# Mutating a minibinder against a Thiothrix DUF7659 family protein

The target was a DUF7659 family protein from Thiothrix, or possibly one domain of it.

Target sequence: MKSRTEYHESGITAILDKYGAFFAFSQGQYNRNAKTGVEYTSFGSGLLVPKPHAEAVAAELVENSTNAVKQDINENGITAIIKRELSNHEYGYTRDIADTLSVLEPYGVTAQQVQAIADSMDWSDY

Its site spanned several helices, a short strand and neighboring loops, mixing hydrophobic patches with acidic side chains. The binder was an 86-residue miniprotein of helices and strands.

Starting binder sequence: MSAIEILFSEKNAKLFSFIFASELAKQFGFDPDTGRMSKDIDFDGYFSVNENMKLEIRREGNIIYMKLTFPDGSSKTYRFRVRLLQ

Backbone model:
């Protein structure tokens, strides 16, 4: 079963490469990636985008992430996805659905759905 | 509508925050799906991304807080849970 981030990653890389956008979390990373004569806008999370492409990059990133969620649901089904995220966010140790619910917000799940599935699983190994 | 307004609309904000968190996890060496790290990352930090944007990273136990400050002085804080594999 693919991880949640695996559905997003190749599309993100392709979009950034297509438009000359890059992540920088330091001045050194910025200096190594920024091209002379190009003005960048910041998307506010370390993502630098050439200004002429800002709207295209934003639209394509949203579309990529929307399609990644749809593909995940189509391939796995919502029950399996909730089980995956409960395990990935250590529900067996924490007995807390908060992290699972947070990452599954774009999937349209409810706290009641997540809790019901958590209650149905065997956590005796924790 | 500006690129920032598109990304930070209520519908899209969570999707974009996952992209950012995933890239940060790769750069600092933890699993973006689980928060698992094979080596303890003990950092509190202040990083200037460029002259107009600042990133502050702070860890409190198993929670990493990341505060981005934008050119207009506004800020947004992201958080995610990590754990060290024992």
């Amino acid at each position: 079963m693919k991880s949640r981030t695996e559905y997003h990653e190749s599309g993100i890389t392709a979009i950034l490469d297509k438009y000359g956008a890059f992540f920088a979390f330091s001045q050194g990373q910025y200096n190594r990636n920024a091209k002379t004569g190009v003005e960048y806008t910041s998307f506010g999370s370390g993502l630098l985008v050439p200004k002429p492409h800002a709207e295209a990059v934003a639209a394509e990133l949203v579309e990529n992430s929307t399609n990644a969620v749809k593909q995940d649901i189509n391939e796995n089904g919502i029950t399996a996805i909730i089980k995956r995220e409960l395990s990935n966010h250590e529900y067996g140790y924490t007995r807390d659905i908060a992290d699972t619910l947070s990452v599954l917000e774009p999937y349209g799940v409810t706290a009641q759905q997540v809790q019901a599935i958590a209650d149905s699983m065997d956590w005796s190994d924790y | 509508m500006s690129a920032i307004e598109i990304l930070f609309s209520e519908k899209n904000a969570k999707l974009f925050s996952f992209i950012f968190a995933s890239e940060l996890a790769k750069q600092f060496g933890f699993d973006p799906d689980t928060g698992r790290m094979s080596k303890d990352i003990d950092f509190d930090g202040y990083f200037s991304v460029n002259e107009n944007m600042k990133l502050e990273i702070r860890r409190e136990g198993n929670i990493i807080y990341m505060k981005l400050t934008f050119p207009d002085g506004s800020s947004k804080t992201y958080r995610f849970r990590v754990r060290l594999l024992q």

All structures and changes in binding were computed, and none was measured. Each variant was built on the best design so far, called the reference, and compared with it.

## 1. Positions 16 and 55

The first variant had glutamate in place of Phe16 and alanine in place of Leu55. It was predicted to hurt binding badly. The binder's Phe16, in its second helix, had only grazed target Phe43 and Leu47, and its strand residue Leu55 had no steady contact. The variant had no reliable pose. A charge beside hydrophobic groups or poorer packing within the binder could have been responsible.

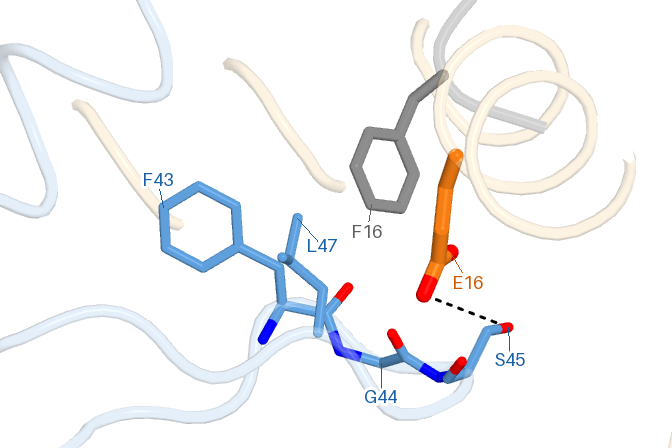
Glutamate in place of Phe16 near target Phe43 and Leu47, with the old side chain gray, the new one orange and target residues blue. Only one of the repeated predictions is pictured each time, with dashes for its possible hydrogen bonds; the text counts only contacts that most of the models share.

## 2. Positions 4 and 6

Leucine in place of Ile4, with glutamate in place of Ile6, was a neutral change for predicted binding. In the binder's first helix, Leu4 rested on target Phe43 as isoleucine had, and binder Phe8 joined it there. Position 6 made no steady contact before or after, which may explain why it tolerated a charge. Neither mutation was kept.

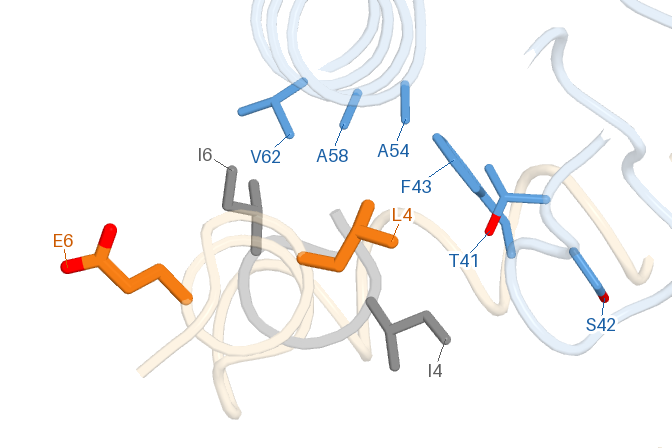
Leucine in place of Ile4 and glutamate in place of Ile6, with target Phe43, Ala54 and Ala58.

## 3. Positions 3 and 18

Given leucine in place of Ala3 and tyrosine in place of Phe18, the binder was expected to bind worse. Its Ala3 had sat against target Ala54, and its Phe18 against Val103 and Pro106. No dependable pose emerged. Either the bulkier leucine or the added hydroxyl might have fitted these nonpolar contacts poorly.

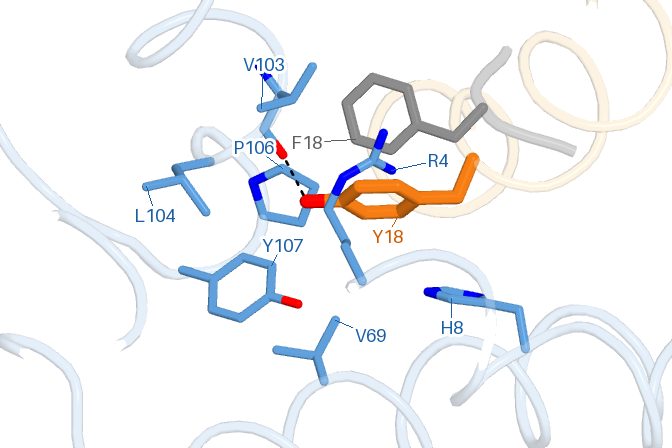
Tyrosine in place of Phe18, with target Val103 and Pro106.

## 4. Positions 12 and 55

Arginine in place of Asn12 and methionine in place of Leu55 probably left the binder holding about as tightly, by prediction. The binder's loop residue 12 traded contact with target Val62 for a salt bridge to Glu55 and packing against Ala58, while its Met55 made no steady contact. Binder Leu7 lost Ala58, although Leu15 and Phe16 gained contacts on that helix. The gains and losses may have cancelled, and the reference stayed.

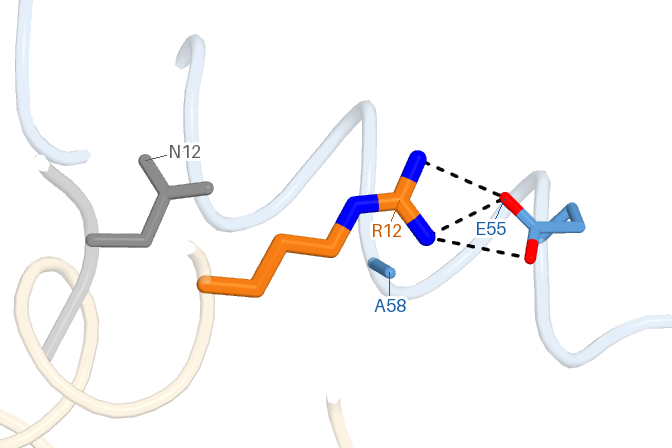
Arginine in place of Asn12 beside target Glu55 and Ala58, with the old binder laid onto the new pose.

## 5. Positions 23 and 26

Next came methionine in place of Glu23 and glutamate in place of Lys26. Together they severely hurt predicted binding. In the binder's second helix, Glu23 had lain against target Phe23 and Phe25, and Lys26 had formed a salt bridge with Glu9. The variant could not be placed with confidence. Reversing the charge facing Glu9 plausibly caused repulsion, though the methionine may also have contributed.

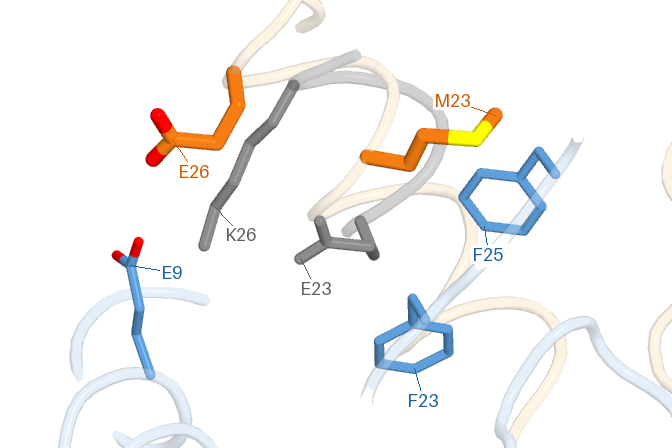
Methionine in place of Glu23 and glutamate in place of Lys26, laid onto the earlier pose beside target Glu9, Phe23 and Phe25.

## 6. Position 23

Aspartate in place of Glu23 amounted to a large downgrade in predicted binding. The binder's contact with target Phe23 and Phe25 gave way to an uncertain pose. Aspartate keeps the charge but is one methylene shorter and less favorable in helices, so reach or helix stability may have mattered.

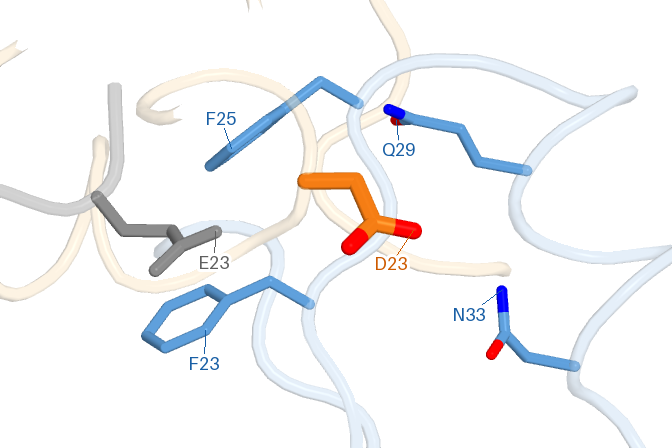
Aspartate in place of Glu23, laid onto the earlier pose beside target Phe23 and Phe25.

## 7. Positions 26 and 81

With histidine in place of Lys26 and tyrosine in place of Arg81, the binder was predicted to bind worse. Its Lys26 had paired with target Glu9, and Arg81, on its fourth strand, with Asp99. No trustworthy pose remained. Both replacements are largely uncharged, so lost charge pairing was a reasonable explanation, though their effects could not be separated.

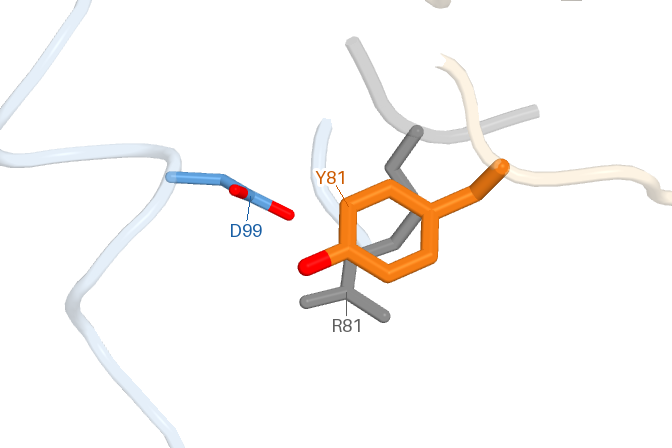
Tyrosine in place of Arg81, laid onto the earlier pose beside target Asp99.

## 8. Positions 18 and 49

Leucine in place of Phe18 and threonine in place of Val49 left the modelled binder holding more tightly. Its Leu18 kept the contact with target Val103 and Pro106, while strand residue 49 lost its contact with Phe25. Binder Phe16 gained Ala58, and Arg81 lost its bridge to Asp99. A smaller residue at 18 may have let the helix settle better, but the contacts did not clearly explain the gain. This variant became the reference.

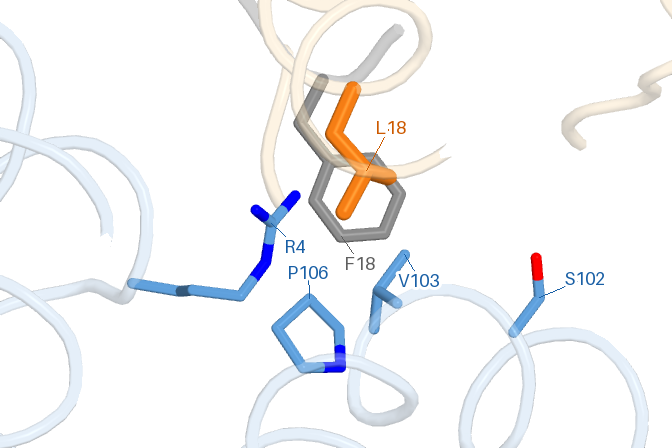
Leucine in place of Phe18, with target Val103 and Pro106.

## 9. Position 14

Proline in place of Lys14 came next, and it hurt predicted binding. The binder's lysine had hydrogen-bonded to target Ser102 and leaned on Glu105. Proline touched Glu105 and Pro106 without those bonds, and the pose shifted, taking binder Phe16 off Ala58 and Leu61. Lost hydrogen bonding and proline's constraint on the helix were both possible causes.

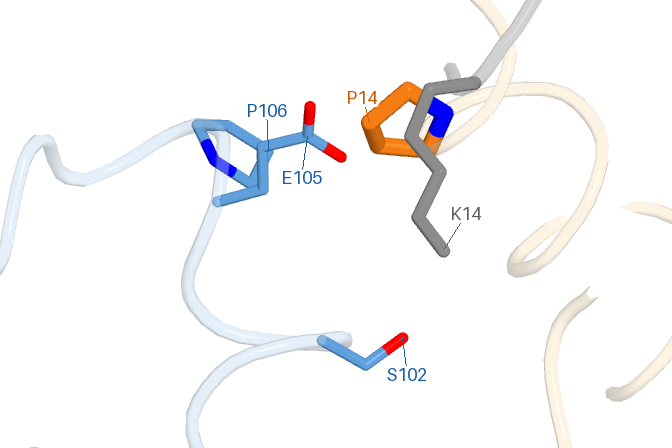
Proline in place of Lys14, with target Ser102, Glu105 and Pro106.

## 10. Positions 16 and 53

Glutamate in place of Phe16, with phenylalanine in place of Met53, was a steep downgrade in computed binding. In this reference, binder Phe16 had covered target Ala58, Leu61 and Val62, whereas glutamate hydrogen-bonded to Ser45. The binder's Phe53 gained contact with Ala24, Phe25 and Gly46, but its Leu18 left Val103 and Pro106. Both variants carrying Glu16 fared badly, suggesting that charge was unwelcome there, although neither tested it alone.

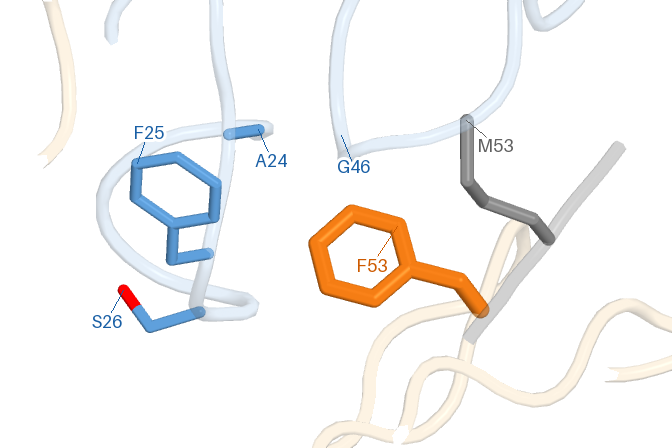
Phenylalanine in place of Met53 beside target Ala24, Phe25 and Gly46, with the old binder laid onto the new pose.

## 11. Position 3

Once given glutamate in place of Ala3, the binder was expected to bind worse. Its alanine had just brushed target Glu55, and glutamate found no steady partner. Repulsion between the acids was possible. Given the earlier variant with Leu3, this position may also simply have favored a small side chain.

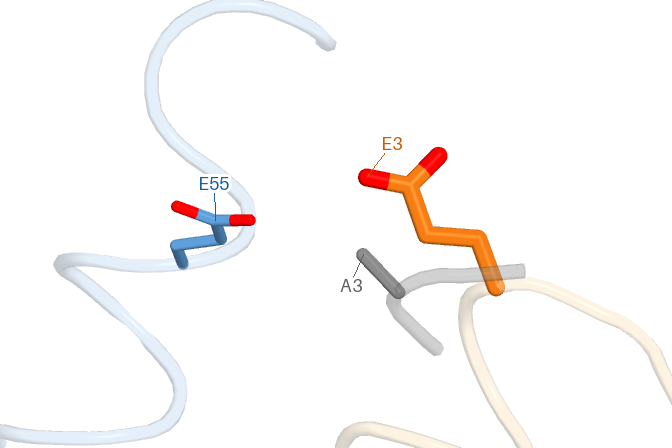
Glutamate in place of Ala3, near target Glu55.

## 12. Position 33

Threonine in place of Asp33 left the binder, by prediction, holding far less tightly. This binder loop residue had hydrogen-bonded to target Ser3 and Thr5 and to the backbone of Arg4 and Thr5. With threonine, the pose became unreliable. A carboxylate suits the exposed backbone amides at the start of a helix, and that benefit apparently outweighed the like charge of nearby target Glu85.

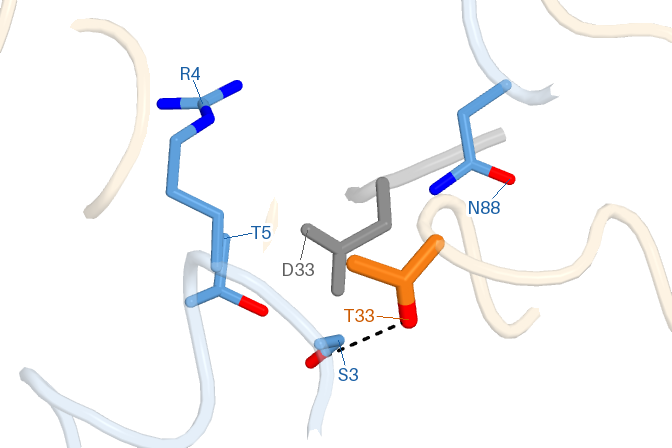
Threonine in place of Asp33, with target Ser3, Arg4 and Thr5.

## 13. Position 16

The next mutation was methionine in place of Phe16. It greatly helped predicted binding. The binder's Met16 kept target Leu61 and Val62 and gave up Ala58. Binder Ile6 gained Glu55 and Ala58, and Leu15 reached Thr66, while Ile19, Phe20 and Gln27 lost contacts. A flexible hydrophobic chain may have let the helices fit together better than a rigid ring did. This variant became the reference.

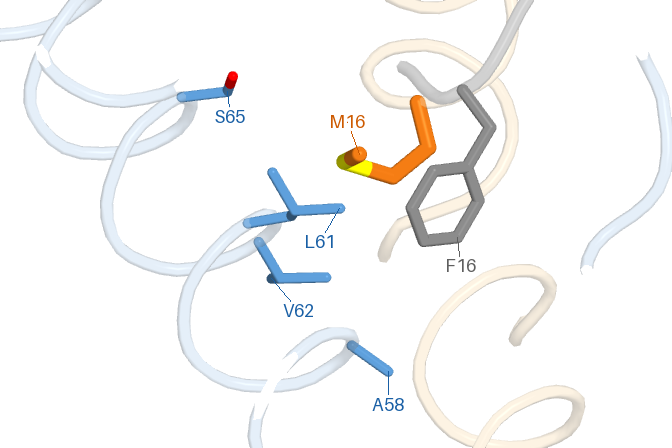
Methionine in place of Phe16, with target Ala58, Leu61 and Val62.

## 14. Positions 14 and 27

Tyrosine in place of Lys14, with glutamate in place of Gln27, counted as an upgrade in predicted binding. Binder Lys14 had by now formed a salt bridge with target Glu105. Tyrosine instead lay against Val103, Glu105 and Pro106 and hydrogen-bonded to Arg4 and the Val103 backbone. Binder residue 27 went from resting on Phe23 and Phe25 to skimming Phe25 and Gln29.

The pose shifted, bringing binder Ser2 and Ala3 into hydrogen bonds with target Glu55. Tyrosine's combination of ring and hydroxyl offered a plausible explanation, but it was not tested alone. Both mutations entered the reference.

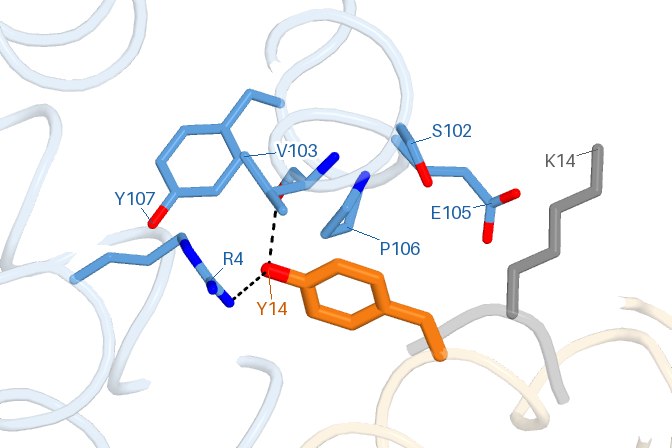
Tyrosine in place of Lys14, with target Arg4, Val103, Glu105 and Pro106.

## 15. Positions 32 and 76

With alanine in place of Pro32 and phenylalanine in place of Lys76, the binder was expected to bind much worse. Its Pro32 had rested on target Thr5, and Lys76, on its fourth strand, had paired with Glu105. No convincing pose was found. Loosening the loop that carried Asp33, removing the salt bridge, or both could have caused this.

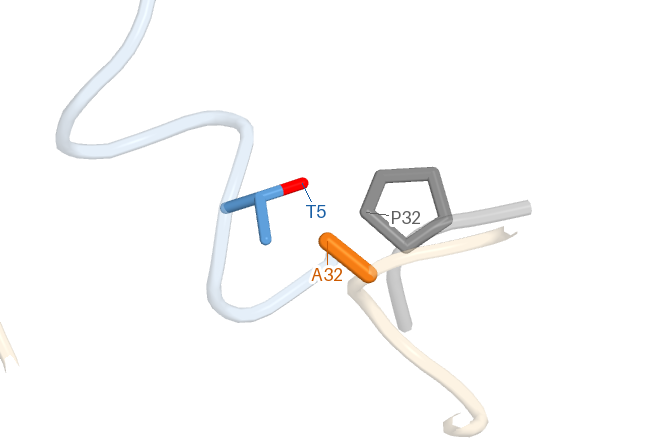
Alanine in place of Pro32, beside target Thr5.

## 16. Positions 50 and 76

Histidine in place of Asn50 and leucine in place of Lys76 left the modelled binder holding far less tightly. Its strand residue Asn50 had hydrogen-bonded to the side chain and backbone of target Ser42, and Lys76 had bridged to Glu105. The pose was again uncertain. Both hydrophobic replacements of Lys76 accompanied large losses, hinting that its charge mattered, but histidine may also have failed to match asparagine's bonds.

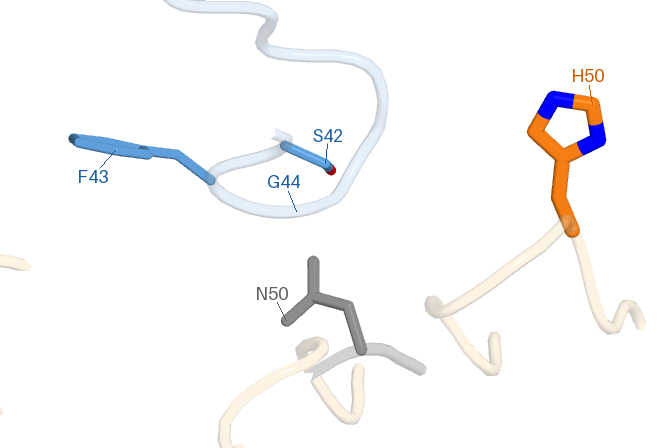
Histidine in place of Asn50, laid onto the earlier pose beside target Ser42.

## The final design

The best design was variant 14, which carried Tyr14, Met16, Leu18, Glu27 and Thr49. It had a confidently modelled interface and was predicted to bind far better than the starting binder.

Final binder sequence: MSAIEILFSEKNAYLMSLIFASELAKEFGFDPDTGRMSKDIDFDGYFSTNENMKLEIRREGNIIYMKLTFPDGSSKTYRFRVRLLQ

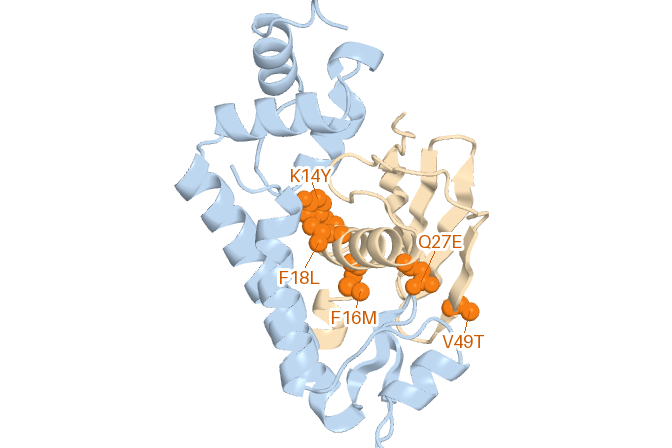
The final complex, with the target pale blue, the binder pale orange and side chains differing from the start as orange spheres.

## What the target wanted

The predictions favored a hydrophobic center, with binder Leu7, Leu15 and Ile19 against the target surface formed by Phe43, Ala58, Leu61 and Val62. Methionine at binder position 16 gave the clearest single gain, although it had no steady target contact in the final pose. Leucine at 18, finally against target His8, and tyrosine at 14, against Val103 and Pro106, were each favored as part of a pair.

Around that center, the predictions favored keeping binder Asp33 at target Ser3 to Thr5, Glu23 against Phe23 and Phe25, and a small Ala3 beside Glu55. Paired mutations gave weaker support for the binder's Pro32, for its Asn50 at target Ser42, and for positive side chains at binder positions 26, 76 and 81, facing target Glu9, Glu105 and Asp99.

They argued against glutamate at binder position 3, proline at 14, aspartate at 23 and threonine at 33. Less certainly, they also disfavored a charge at 16 and the removal of positive charges facing the target's acids.